A tryptophan on a β-strand marked one edge of the site on urease accessory protein UreD from Streptococcus. The rest consisted mostly of strand and loop residues, mixing leucines with charged side chains. The binder was a 74-residue minibinder. All structures and effects on binding described here were computed, and none was tested by experiment.

Target sequence: MKKRDGYIDMRFAYRDGRTVAERIYREGNSRVSASIKDTGVVPVYFFIATGGGYVEGEDYLQTITLAEHSHAVITSQTPNYVYKCQRHIETTQETIIKVGKDATLEYYLDEVVPYETAHYMQDTKIELEEGASLILTDGITGGWSQAGDPFKYHKVGLKTSIKKAGKWLLNDFLVCEPEDDLMAELGYFEGRTNFNSVVIIDDKLTDEMVKTMQDMLDSLTTTCKYGLTKINGGVVLRVLGDTYHDNRHLVWAFINFYREAFKHFDPINLRKLDMKVK

Starting binder: MEKRLTYRFRDGSKLIIEVYDDRVDVTVYFDEDDSMTATYSADQVSRDPESLKRFFTKRYLGLSPRDIIEEEVR

Backbone model:
Amino acid sequence: MKKRDGYIDMRFAYRDGRTVAERIYREGNSRVSASIKDTGVVPVYFFIATGGGYVEGEDYLQTITLAEHSHAVITSQTPNYVYKCQRHIETTQETIIKVGKDATLEYYLDEVVPYETAHYMQDTKIELEEGASLILTDGITGGWSQAGDPFKYHKVGLKTSIKKAGKWLLNDFLVCEPEDDLMAELGYFEGRTNFNSVVIIDDKLTDEMVKTMQDMLDSLTTTCKYGLTKINGGVVLRVLGDTYHDNRHLVWAFINFYREAFKHFDPINLRKLDMKVK
Amino acid sequence: MEKRLTYRFRDGSKLIIEVYDDRVDVTVYFDEDDSMTATYSADQVSRDPESLKRFFTKRYLGLSPRDIIEEEVR
Repeated sequence: MKKRDGYIDMRFAYRDGRTVAERIYREGNSRVSASIKDTGVVPVYFFIATGGGYVEGEDYLQTITLAEHSHAVITSQTPNYVYKCQRHIETTQETIIKVGKDATLEYYLDEVVPYETAHYMQDTKIELEEGASLILTDGITGGWSQAGDPFKYHKVGLKTSIKKAGKWLLNDFLVCEPEDDLMAELGYFEGRTNFNSVVIIDDKLTDEMVKTMQDMLDSLTTTCKYGLTKINGGVVLRVLGDTYHDNRHLVWAFINFYREAFKHFDPINLRKLDMKVK
Repeated sequence: MEKRLTYRFRDGSKLIIEVYDDRVDVTVYFDEDDSMTATYSADQVSRDPESLKRFFTKRYLGLSPRDIIEEEVR
């Protein structure tokens, strides 16, 4: 038996033209709240860490299942604040996601905000059935330190694994160890402090649609570095910037464009608050 | 195509990096018939073979160059 410091199990089903949560289980330091929507067709849920962040050595689990044709939005109420790890005991989060045939998950993870000495590993495992689609965000800030300098955490890993019908689509290992890594190099921060990513998996994406997304990004006024990568079955946007505000501007312009222009989803406002640290 | 870099790892996986004037194509085989692909525009990545090897080995396999058992450059 493995004890978790926080656990959420969410299961969604499609009934009578709308998605309903058949199971909302939460345990330990994890909670879930719902956003009320006028139509109620696509529910929005917020994950909550009751302590306001993750403490050294804590272990978190989320299991999320969307049945065929269901469509849900899941996000967090706050960024993931990961506190100091003075005893060198790793803090962890595992998320296991199954998206059924022709179902859609929008999983908007807020950034990890690692405090000085933090040591955190995040592992997100996603299995998609045929016709399933996904919008997934992730990110990490430069972190908090007493002196205000970035990169004072020990280690942060963001691992994302995506399979569709048993075949790999993406295996992404972003592991940052500022004391050992060349943080300015390609694939790290390249002189910036903040990283965000958006993964879109969608069987209907064409090369023309990807070009249109690239053109939209290139039309934005931004100081961020960004790149749009075509992968099998989808695209990945990666953004590097100086502040979380700069990165979020680009990320949400991209997500809203995709949602509106290609999916015709209703507008969404998650009412994200400013971070309590920079 | 300017270069094709092929790396085989002790865990059985294979990494192929194909460098073109305008892009870099990356393929990772987890099994014979199970692979992922990614296409980077030329302005997003280094064209240096050693940098590409280090970056994609870590990024897409979670491995070190020390885990390479065979490499080929064409």

Below, residues numbered above 100 belong to UreD and the others to the binder. In the starting model, binder F30 lay against that tryptophan, W168, and against N171, while M36 rested on L170 and N171. T39, in the binder's fourth strand, paired backbones with K230. The binder's helix supplied salt bridges from R54 to E185, K58 to D181 and R59 to D172. Each step was made from and compared with the baseline, the best design up to that point.

Step 1 combined T37V, Q44E and R59M, and the modelled interaction got much weaker. No reliable pose emerged. T37 had grazed K230 through N232, and Q44 had rested on G227. R59 had bridged to D172 and paired backbones with F173, despite the nearby positive charge of R238. Methionine cannot keep that salt bridge, a plausible cost, though no swap was isolated.

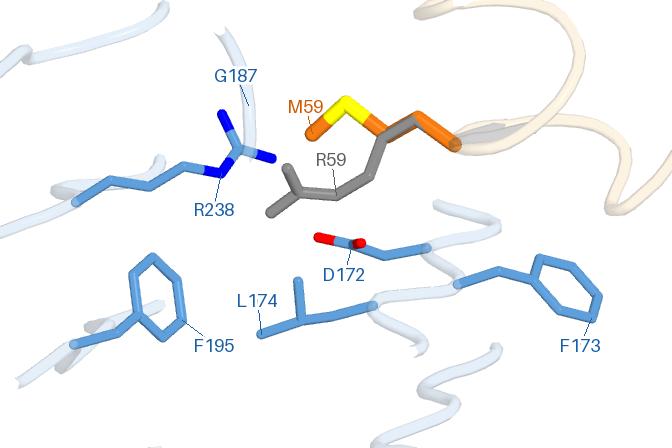
R59M overlaid on the baseline pose, with the old side chain gray, the new one orange and target residues, including D172, F173 and R238, blue. In every panel, a dashed line is a polar contact in that particular model; the text counts only contacts that most of the models share.

In step 2, V45S, R59Q and Y60Q together underperformed badly in silico. The binder could not be placed with confidence. V45 had only brushed L186, but Y60 had leaned on D172 and hydrogen-bonded to R238. Replacing both R59 and Y60 probably stripped away much of the support around D172.

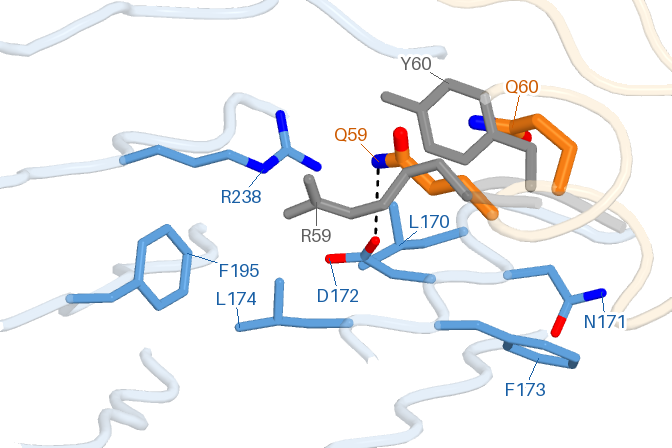
R59Q and Y60Q beside target N171, D172, F173 and R238.

Step 3, S46E alone, was computed to be strongly unfavorable. The loop serine had lightly touched L186, whereas glutamate held no steady contact, and D34 gained a hydrogen bond to W168. These small changes did not explain so large a loss.

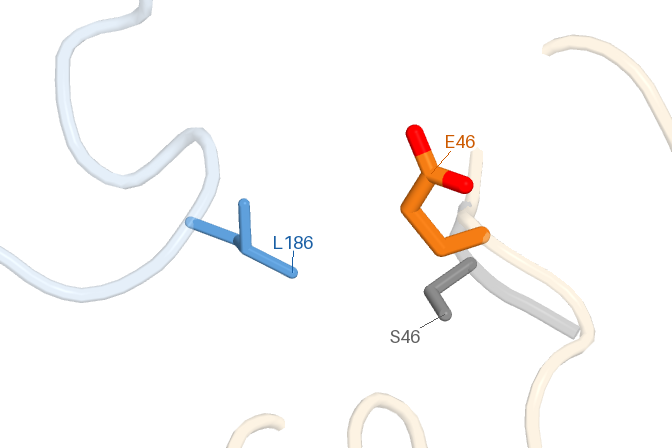
S46E with target L186.

S41P, in step 4, left the predicted interaction about the same and was not kept. This fourth-strand position went from no stable contact to grazing L228. A D33 salt bridge to K167 and a T37 backbone bond to N232 appeared, while hydrogen bonds from K58 to V175 and Y60 to R238 vanished. The gains and losses may have cancelled.

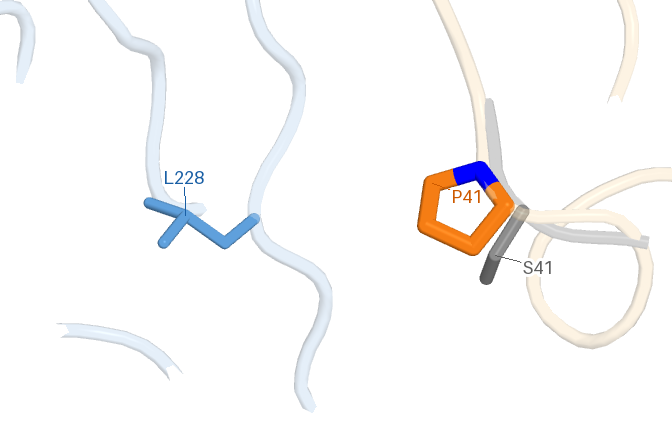
S41P with target L228.

Step 5 tried Y7F, which made no appreciable difference in silico and was also set aside. Neither ring, on the binder's first strand, held a contact with UreD, so the hydroxyl apparently contributed little.

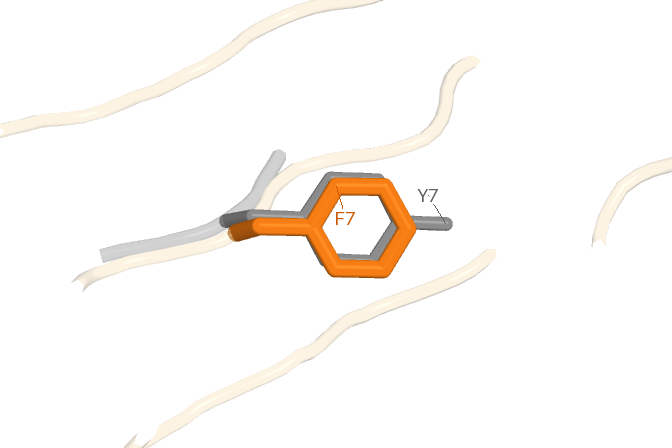
Y7F, with no target residue near enough to draw.

With L61S in step 6, the modelled interaction became far weaker. This helix leucine had only skimmed F173, yet serine left no dependable pose. Leucine favors helices and offers nonpolar bulk, so it may have supported the segment carrying R59 and Y60.

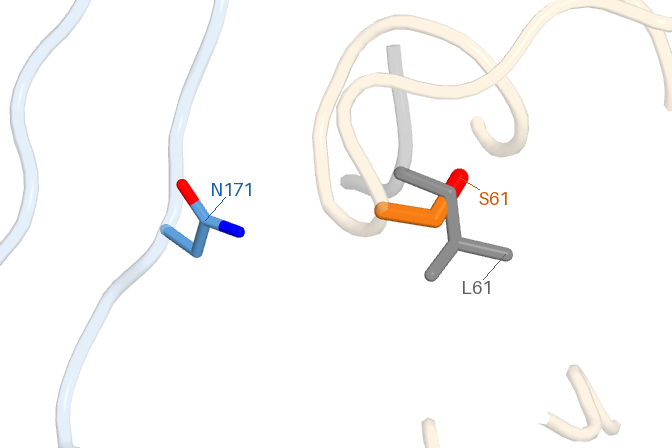
L61S with target N171.

Step 7 made L61Q, which was expected to hurt severely as well. The pose was again uncertain. Glutamine suits a helix better than serine does, so the pair suggested that leucine's nonpolar shape mattered more than its slight contact with F173 implied.

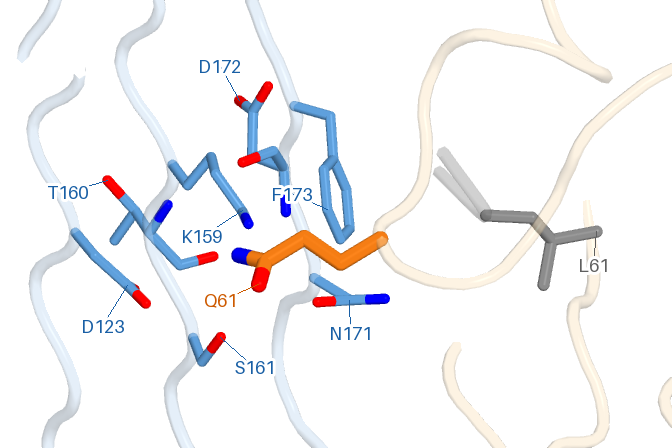
L61Q overlaid on the baseline pose, near target T160, N171, D172 and F173.

Y60R, the swap in step 8, was computed to be highly unfavorable. Tyrosine had bonded to N171 through its backbone, packed against D172 and hydrogen-bonded to R238; arginine gave no trustworthy pose. Another positive charge beside binder R59 and target R238 may have been too much for D172 to offset.

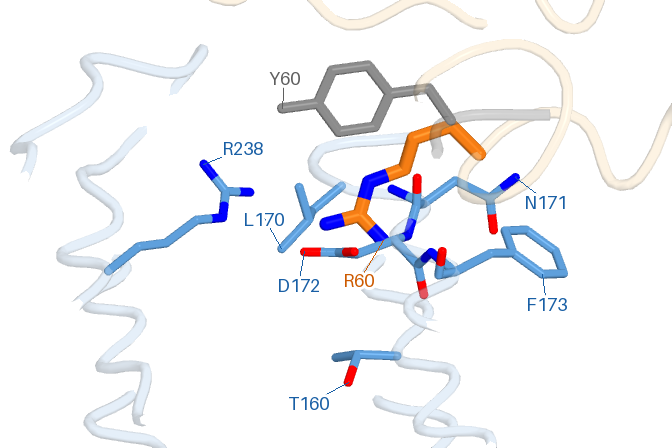
Y60R overlaid on the baseline pose, near target N171, D172 and R238.

Step 9 brought together A38M, R59Q and L61Y, and fell far short of the baseline in silico. A38 had sat lightly against T229 through I231, and L61 against F173. With no credible new pose, added bulk at those positions could not be separated from the loss of R59's salt bridge to D172.

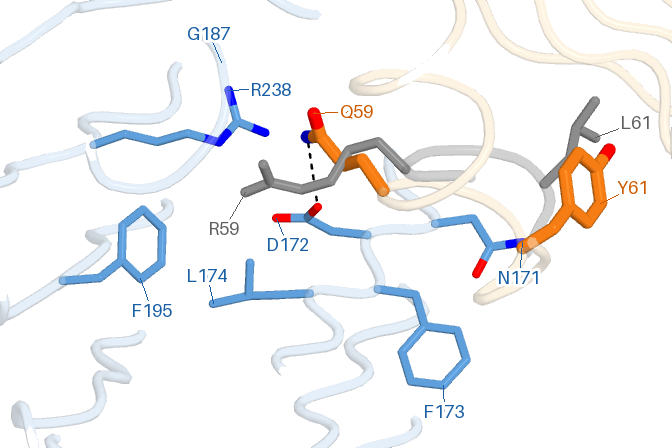
R59Q and L61Y with target D172, F173 and R238.

In step 10, F30N weakened the modelled interaction. Asparagine in this loop still touched W168 but gave up the packing on N171. V28 and M36 also came into contact with W168, and D33 lost its backbone bond to K167. A small amide presumably could not span both target residues as the phenyl ring had.

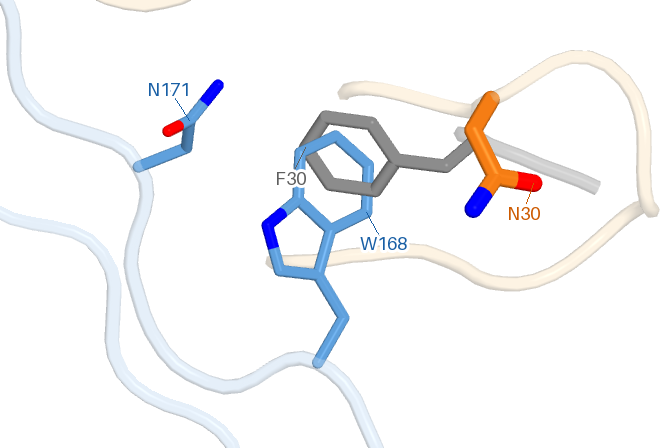
F30N with target W168 and N171.

V24Y, Q44T and V45I made up step 11 and were expected to hurt greatly. The complex had no well-defined arrangement. V24, in the third strand, had made no lasting contact with UreD, while Q44 had met G227 and V45 had brushed L186. Either a disturbed binder fold or an altered loop could have been responsible.

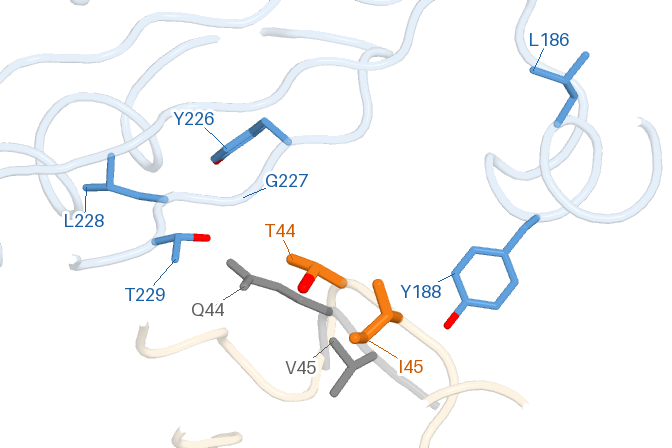
Q44T and V45I near target L186, G227 and T229.

Step 12, with A38L, Q44F and L61P, underperformed by a wide margin in silico. No convincing pose remained to show what became of the contacts near T229, G227 and F173. Proline tends to break helices and was a natural suspect, but the two larger side chains may have contributed.

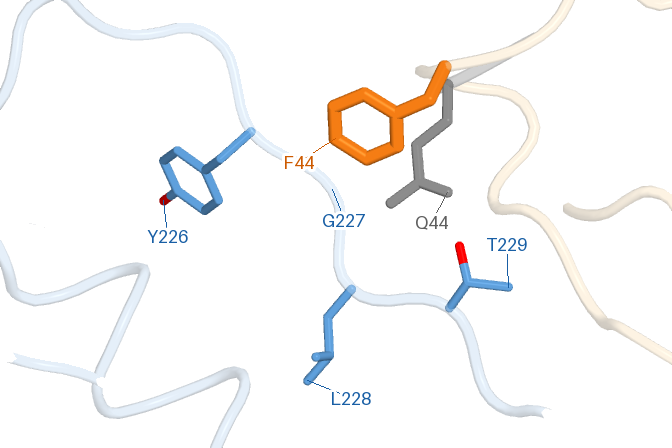
Q44F overlaid on the baseline pose, beside target Y226 through T229.

Step 13 combined E2R, S35P and S46E, and the modelled interaction got stronger, so all three entered the baseline. Position 2 stayed out of the interface, and P35 grazed W168 as serine had. E46 now packed against L186, M36 reached L169, and Q44 hydrogen-bonded to T229. The bonds from D33 to K167 and Y60 to R238 were lost. Since S46E alone had been strongly unfavorable in the model, its effect seemed to depend on its companions. Proline may have stiffened its loop, and E2R may have offset the added negative charge, but no single swap could be credited.

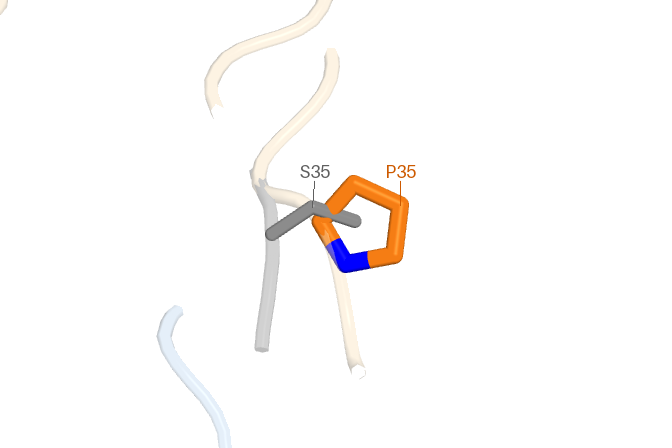
S35P, with no target residue close enough to be shown.

On that baseline, F30V in step 14 was computed to be very unfavorable. The ring had covered W168 and N171, and valine yielded no reliable pose. Together with F30N, this suggested a need for the reach and flat face of an aromatic ring, beyond simple hydrophobicity.

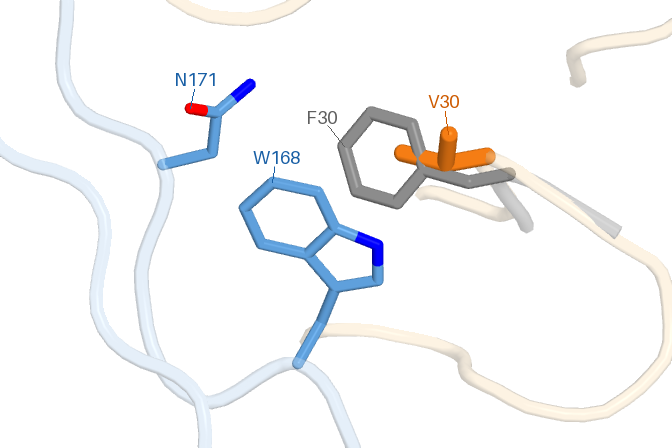
F30V overlaid on the baseline pose, with target W168 and N171.

Y60H, in step 15, outperformed the baseline in silico and was carried forward. Tyrosine had by then retained only its backbone bond to N171. Histidine kept it and added a hydrogen bond to the backbone of N171. Y40 switched from hydrogen-bonding with R238 to packing against it, while M36 left L169 and R59 left L174. A compact, mostly neutral ring may have placed a polar group where the more flexible arginine or glutamine could not, though those were tried on the earlier baseline.

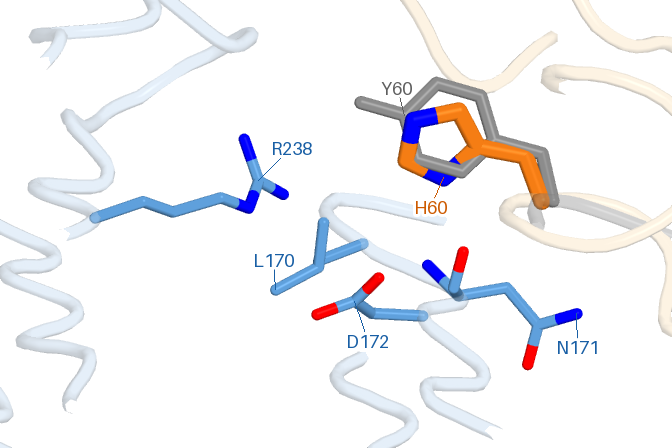
Y60H among target L170, N171, D172 and R238.

Step 16 introduced Q44L, V45Y and K58M, which made the modelled interaction much weaker. The binder shifted. L44 merely brushed L186, giving up G227 and the hydrogen bond to T229, and Y45 lost touch with L186. M58 traded packing on V175 for Y188 and a backbone bond with F173. F30 gained L169 and L170, and F55 gained R238, but M36 left L170 and N171, and T39 no longer paired with K230. The new contacts apparently did not repay the loss of the original alignment.

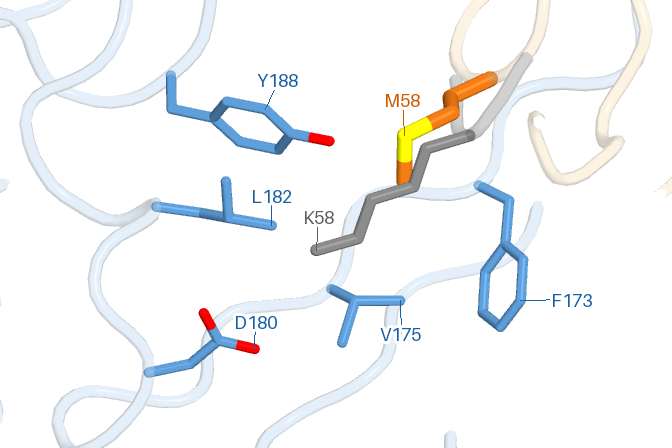
K58M with target F173, V175 and Y188.

The best design was the one from step 15. It carried E2R, S35P, S46E and Y60H, and it far outperformed the start in silico, with a confidently predicted interface.

Final binder: MRKRLTYRFRDGSKLIIEVYDDRVDVTVYFDEDDPMTATYSADQVERDPESLKRFFTKRHLGLSPRDIIEEEVR

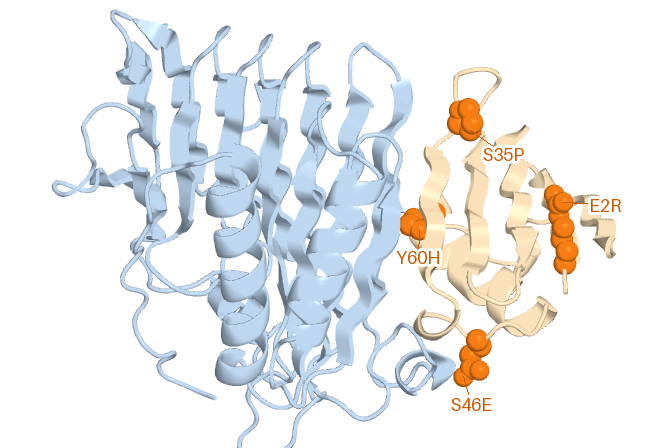
The final complex, with UreD pale blue, the binder pale orange and side chains that differ from the start as orange spheres.

Overall, the predictions favored an aromatic ring at binder position 30 against W168 and N171, histidine at 60 bonding to the N171 backbone, and leucine at 61. Arginine at 59, paired with D172, and glutamine at 44, against G227 and T229, also looked worth keeping, although they were changed only alongside other swaps. The favored pose further included T39 paired with K230, packing from M36, Y40, F55 and K58, and salt bridges from D34 to K167 and R54 to E185. Glutamate at 46 was favored only in company with R2 and P35. The predictions argued against smaller side chains at 30, arginine at 60, polar replacements at 61, and combinations that pulled the fourth strand away from K230.